Substitutions in a minibinder against a nucleoside triphosphate pyrophosphatase

The target is a nucleoside triphosphate pyrophosphatase from Alphaproteobacteria.

Target sequence: MSRHPRLRPSPEVRESTRDPQRQRFSRCPFAICPLAPGQLVLGADQVLEYEGWLFDKPVDRASARAQLLALAGRRHRLISAAVAMQDGEHAWQHTDTARPTMLALSPAFVEFYLDAVDQAAFARVGSYQLEGLGIQLFRAIDGDFFTIMGLPLLPLLDFLRERGILAA

Starting binder sequence: MTFKEFLEYREKYGVKAAFKKMLEDQKKGEVLMSASELAEVLLSLVEDNEKNSKKPSSIIFVV

Nothing here was measured: every structure and every effect on binding is a computed prediction.

One would expect the mutant with Leu23 to Phe and Leu38 to Glu to bind far more weakly than the starting design, our first template. Both leucines rest against target Phe146, and Leu38 also against target Leu151. The mutant has no reliable placement on the target. Burying a charge there is probably costly, though the larger Phe23 may contribute.

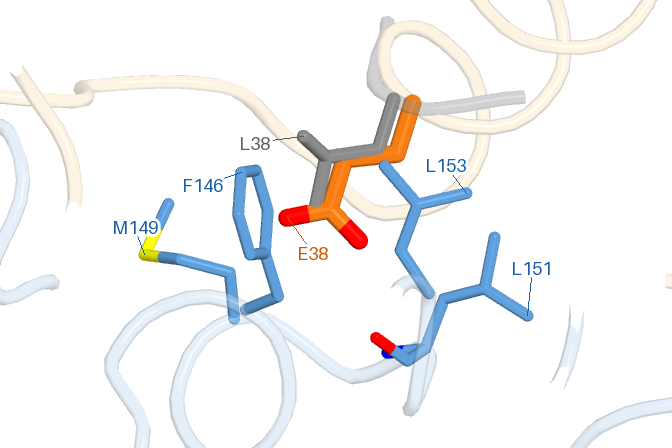
Leu38 to Glu near target Phe146 and Leu151, with the old side chain gray, the new one orange and target residues blue. Dashes in these pictures mark polar contacts in a single prediction; some don't hold up in repeat predictions, and the text doesn't count them.

Against the target, Asn49 to Leu with Ser58 to Thr makes for a much worse predicted binder. Binder Asn49 hydrogen bonds to the backbone of target Ile165 and Ala167, which leucine cannot do, while Ser58 pairs its backbone with target Leu40. No convincing complex forms, and either substitution could be responsible.

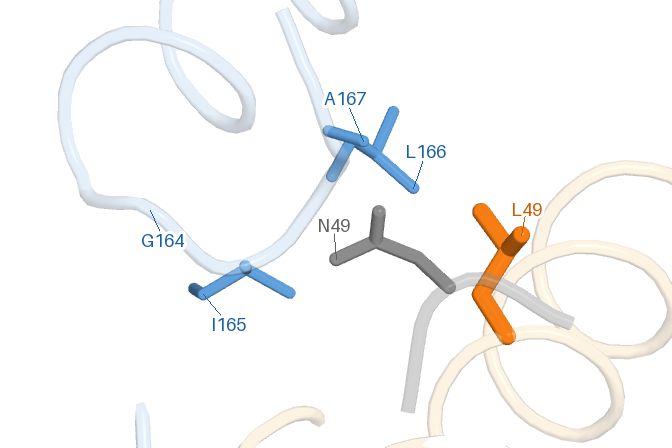
Asn49 to Leu beside target Ile165, Leu166 and Ala167.

Phe19 to Leu, Met22 to Asp and Ile59 to Lys versus the template: far weaker in the model. The original residues cover target Leu157, Phe146 and the Leu42, Leu160 and Ile165 cluster, respectively. Charges on these oily surfaces plausibly explain why the binder finds no settled position.

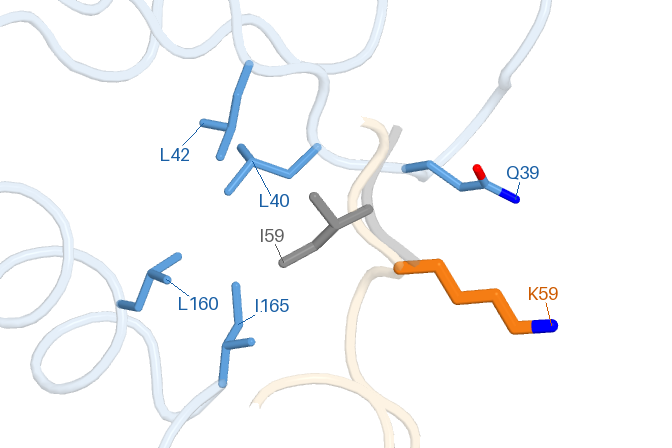
Ile59 to Lys among target Leu42, Leu160 and Ile165.

If we introduce Gln26 to Met, Gly29 to Ala and Val31 to Met, we predict much looser binding. Binder Gln26 and Val31 touch target Phe146, and Gly29 grazes target Phe145. Methionine gives up Gln26's hydrogen bond to target Asp144, and the loop gains bulk. Either might account for the uncertain placement.

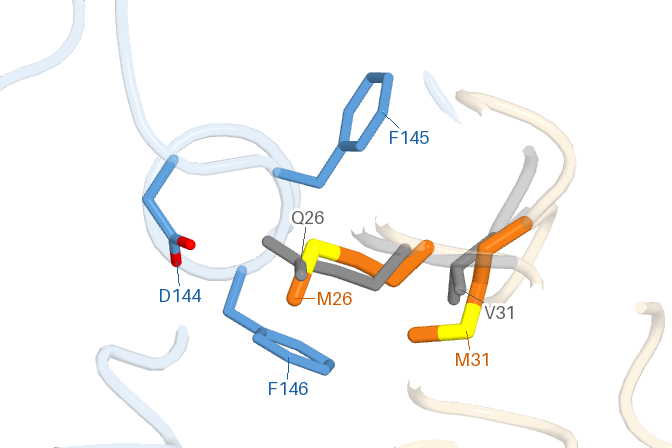
Gln26 to Met and Val31 to Met near target Asp144, Phe145 and Phe146.

One would expect Met33 to Gln, Asn49 to Ile and Ile59 to Trp to weaken binding greatly. Binder Met33 only brushes target Glu131 and Met149. Ile49 cannot hydrogen bond through its side chain, and Trp59 may crowd target Leu42 and Ile165, but without a dependable complex we cannot apportion blame.

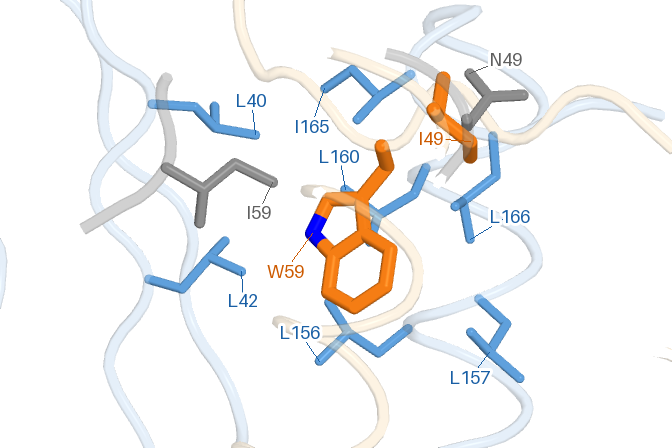
Ile59 to Trp and Asn49 to Ile, overlaid on the template complex, near target Leu42, Leu160, Ile165 and Leu166.

Met22 to Asn alone makes for a far worse predicted binder. Methionine lies against the ring of target Phe146, and with the shorter, polar asparagine no clear binding mode remains. Position 22 seems to need nonpolar bulk, which also fits the earlier aspartate mutant.

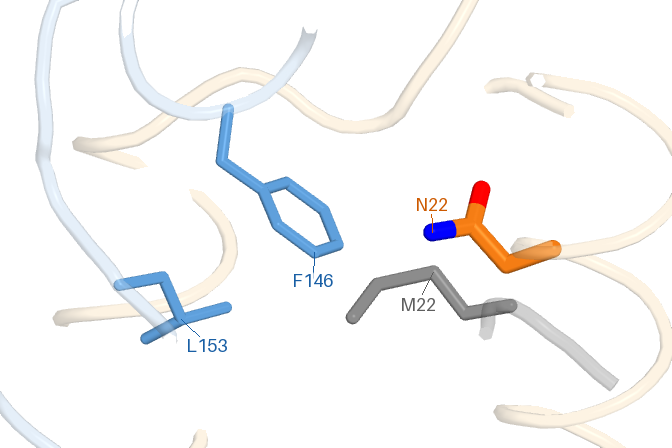
Met22 to Asn, overlaid on the template complex, beside target Phe146 and Leu153.

Gln26 to Asn and Ser57 to His versus the template: stronger, by prediction. Binder Asn26 keeps the hydrogen bond to target Asp144 and adds others to the backbone of Phe145 and Phe146. Binder His57 leans on target Ile165, which serine scarcely reached. Together these apparently outweigh a lost backbone bond between binder Ala35 and target Met149. This mutant becomes the template.

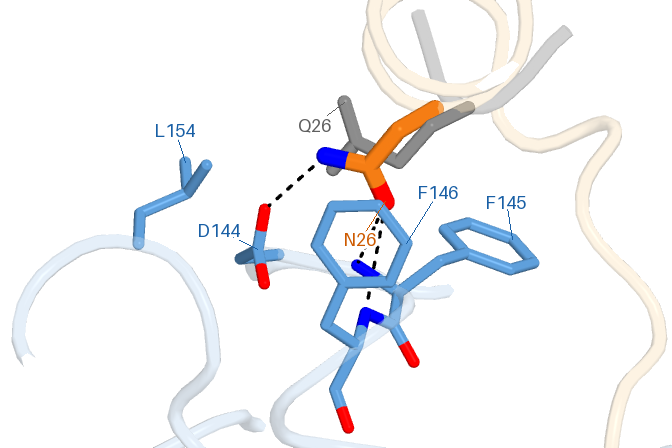
Gln26 to Asn beside target Asp144, Phe145 and Phe146.

If we introduce Ser53 to Thr and Ile60 to Lys, modelled binding holds about steady. Binder position 53 makes no lasting contact either way. Lys60 trades target Gln39 for Cys33 but keeps the backbone pairing with target Leu40 and Leu42, which may be what matters here. The template stays.

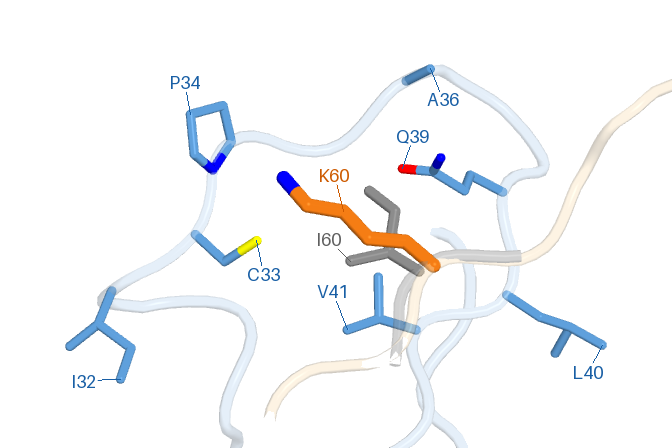
Ile60 to Lys near target Cys33, Gln39 and Leu40.

One would expect the Leu45 to Met, Ser58 to Gln and Phe61 to Ser mutant to bind far more weakly. Binder Leu45 meets target Leu166, Ser58 hydrogen bonds to target Gln39, and Phe61 covers target Leu42 and Leu151. Losing that ring is a plausible, unproven reason why the mutant cannot be placed reliably.

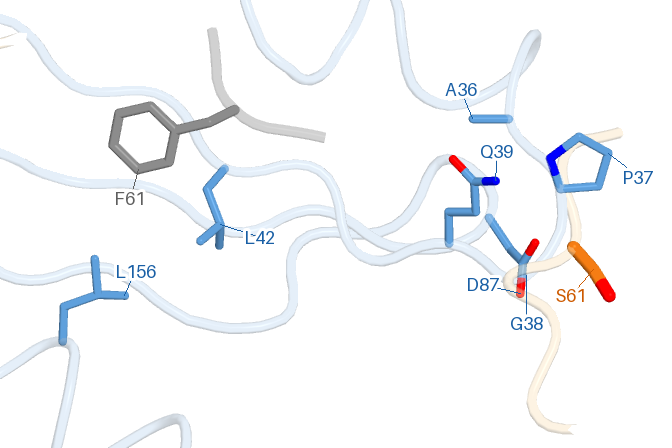
Phe61 to Ser, overlaid on the template complex, with target Gln39, Leu42 and Leu156.

Ala39 to Phe makes for an essentially unchanged binder in the model. Alanine hardly reaches target Leu151, whereas phenylalanine contacts it along with target Leu42 and Ala44. There is room for a ring, but extra contact brings no evident gain, so the template keeps alanine.

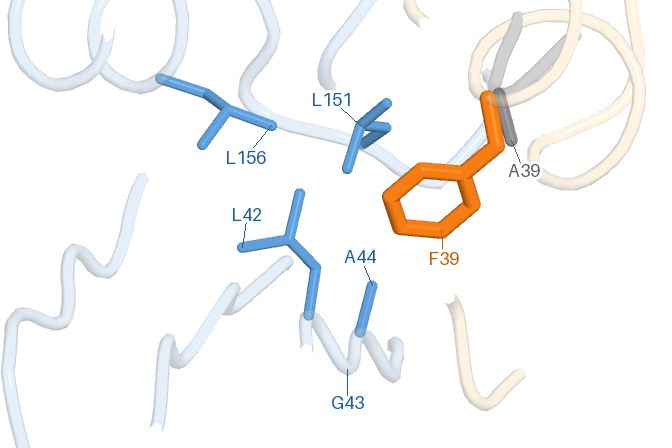
Ala39 to Phe among target Leu42, Ala44 and Leu151.

Leu32 to Gln, Asn49 to Glu and Ile59 to Val versus the template: stronger predicted binding. Binder Gln32 still meets target Glu131, perhaps a better neighbor for a polar group. Glu49 lies against target Leu166 and Ala167 without asparagine's hydrogen bonds, so those are dispensable here. Val59 keeps target Leu42 and adds Ile165. The binder also shifts, bringing its Phe61 onto target Gly43. No single substitution can take the credit, and all three enter the template.

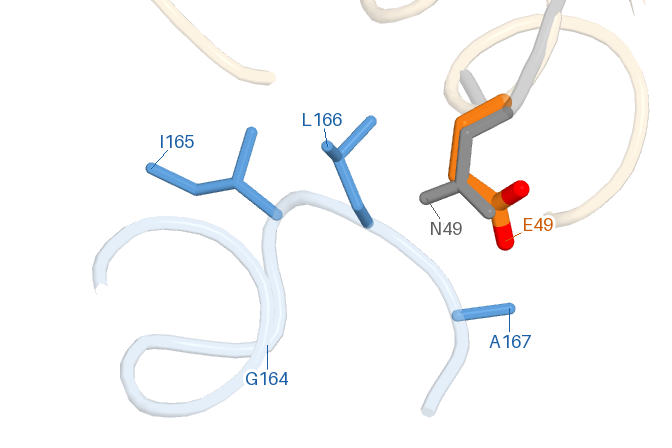
Asn49 to Glu beside target Ile165, Leu166 and Ala167.

If we introduce Gln32 to Pro and Val46 to Leu, we predict much looser binding, with no trustworthy complex. Proline may distort the binder loop facing target Glu131, or leucine may be too long where Val46 fits against target Ile165.

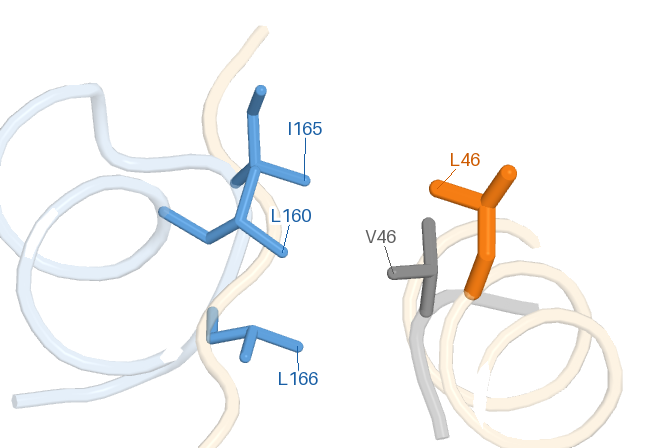
Val46 to Leu, overlaid on the template complex, near target Leu160, Ile165 and Leu166.

One would expect Leu38 to Ser, Glu49 to Asp and Ser58 to Leu to give far weaker binding. Binder Ser38 only skims target Phe146 and Leu151. Asp49 exchanges packing for a hydrogen bond to the backbone of target Ala167. Leu58 touches target Leu40 and Leu42 but loses serine's bonds to Gln39 and Leu40. The binder moves, and its Leu23 leaves target Phe146. New contacts elsewhere apparently cannot repay the loosened grip on that ring.

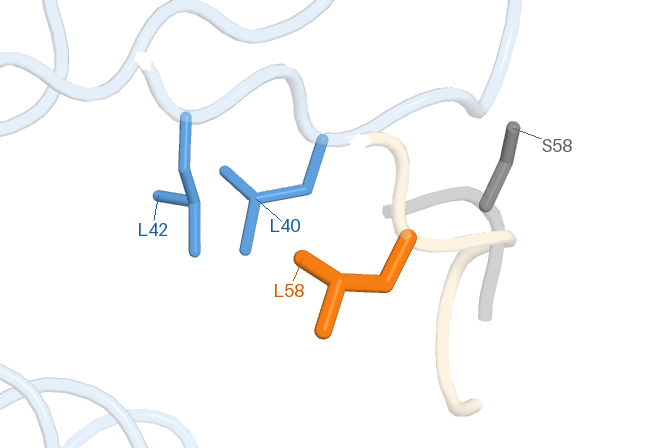
Ser58 to Leu beside target Leu40 and Leu42, with the old binder overlaid on the new complex.

Met33 to Gln, now alone, makes for a far worse predicted binder that settles nowhere convincingly. The slight contacts of Met33 with target Glu131 and Met149 do not explain this. It may support the binder's own loop, and its loss could also have harmed the earlier mutant containing Gln33.

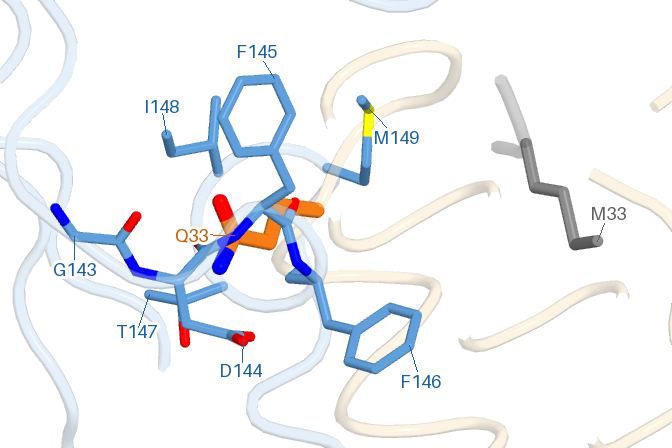
Met33 to Gln, overlaid on the template complex, near target Phe146 and Met149.

Ser58 to Asp versus the template: stronger in the model. Aspartate keeps serine's hydrogen bond to target Gln39 and backbone pairing with target Leu40. The differences lie elsewhere: binder Glu40 gains a hydrogen bond to the backbone of target His4 and binder Leu42 reaches target Leu157, while binder Phe19 and Leu45 lose target Leu153 and Leu166. The benefit may therefore be indirect. Asp58 joins the template.

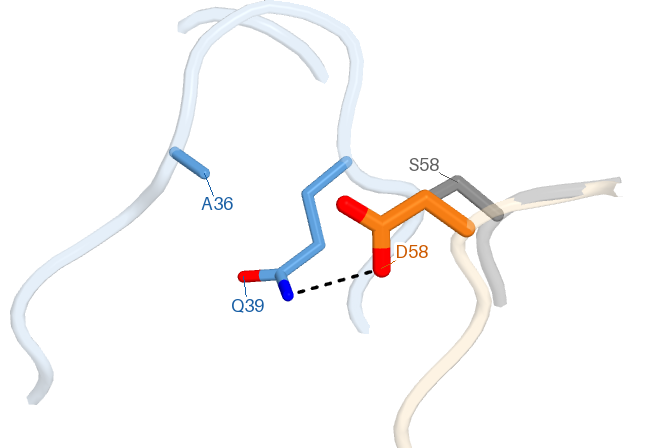
Ser58 to Asp beside target Ala36 and Gln39.

If we introduce Leu23 to Ile, we predict roughly steady binding. Both isomers sit against target Phe146, suggesting that similar hydrophobic bulk suffices. Binder Leu45 regains target Leu166, while the bond from binder Glu40 to target His4 disappears. The template keeps leucine.

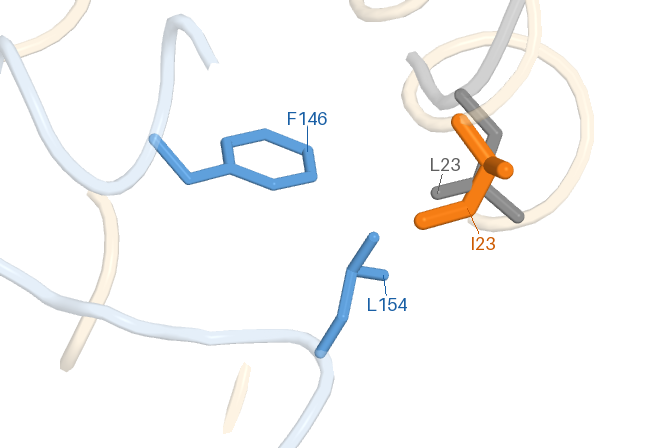
Leu23 to Ile near target Phe146 and Leu154.

One would expect Ile60 to Lys, on this template, to bind more weakly. Binder Ile60 now touches target Arg6, Arg8 and Val41 as well as Gln39. Lysine retains only Gln39 and the backbone pairing, and binder Glu40 loses target His4 and Leu7. A substitution tolerated earlier probably costs more now because it removes more packing and puts a positive charge near arginines.

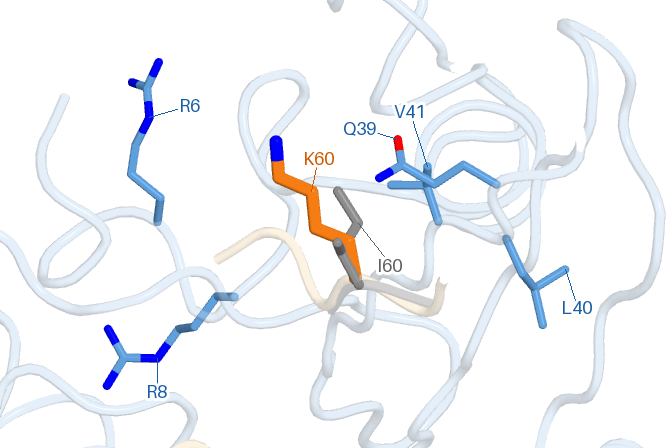
Ile60 to Lys among target Arg6, Arg8, Gln39 and Val41.

His57 to Asp, Ile60 to Lys and Val63 to Asn make for a far worse predicted binder. Lys60 repeats its losses, and binder Asp57 gives up target Arg6 and Ile165. Binder Val63 touches target Leu7 and pairs with the backbone of Arg8 and Ser10, whereas Asn63 holds nothing steadily. Releasing both ends of the strand probably explains the larger drop.

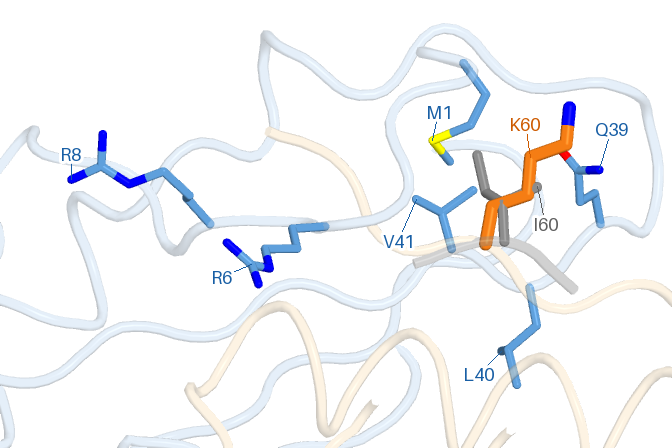
Ile60 to Lys near target Arg6, Arg8, Gln39 and Val41.

Glu40 to Leu, Leu45 to Phe and Glu49 to Arg versus the template: far weaker by prediction, with no dependable placement. Leu40 cannot make glutamate's hydrogen bond to target His4, Phe45 adds bulk against target Leu157, and Arg49 reverses the charge beside target Leu166 and Ala167. Any of these could contribute.

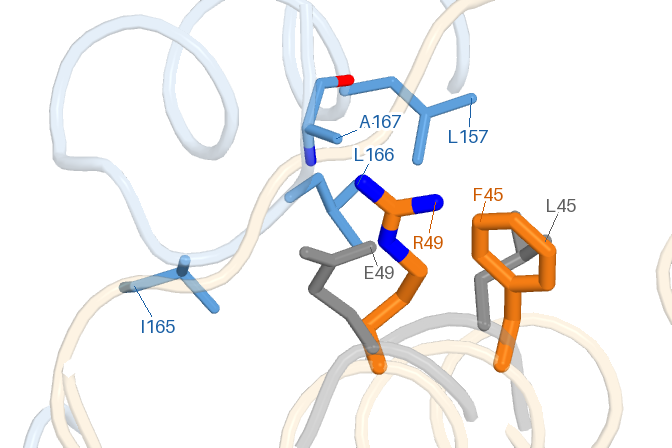
Glu49 to Arg and Leu45 to Phe, overlaid on the template complex, near target Leu157, Leu166 and Ala167.

The best design is thus the template carrying Asn26, Gln32, Glu49, His57, Asp58 and Val59. Its interface is modelled with confidence, and it is predicted to bind far better than the starting design.

Final binder sequence: MTFKEFLEYREKYGVKAAFKKMLEDNKKGEVQMSASELAEVLLSLVEDEEKNSKKPHDVIFVV

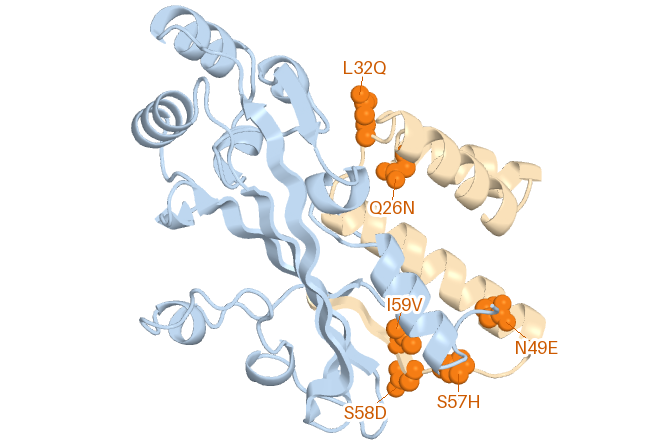
The final complex, with the target pale blue, the binder pale orange and side chains that differ from the start as orange spheres.

The predictions favor hydrophobic cover for target Phe146 and the nearby leucines, supplied by binder Phe19, Met22, Leu23, Val31, Leu38, Leu42 and Leu45, with Val46 against target Ile165. They also favor a binder strand that pairs with target Leu40 and Leu42 on one side and Arg6, Arg8 and Ser10 on the other, carrying nonpolar side chains from Val59 to Val63.

At the edges, they favor polar binder residues: Asn26 for target Asp144 and the adjacent backbone, Asp58 for target Gln39, Glu40 and Glu47 for target His4, and Glu50 for a salt bridge with target Arg6. Binder Gln32, Glu49 and His57 belong to favored combinations but are untested alone.

The clearest substitutions to avoid in the binder are asparagine for Met22, glutamine for Met33, and lysine for Ile60 once it lies near the target's arginines. Polar replacements at binder positions 38, 59 and 61 look unfavorable too, though that evidence comes only from combined mutants.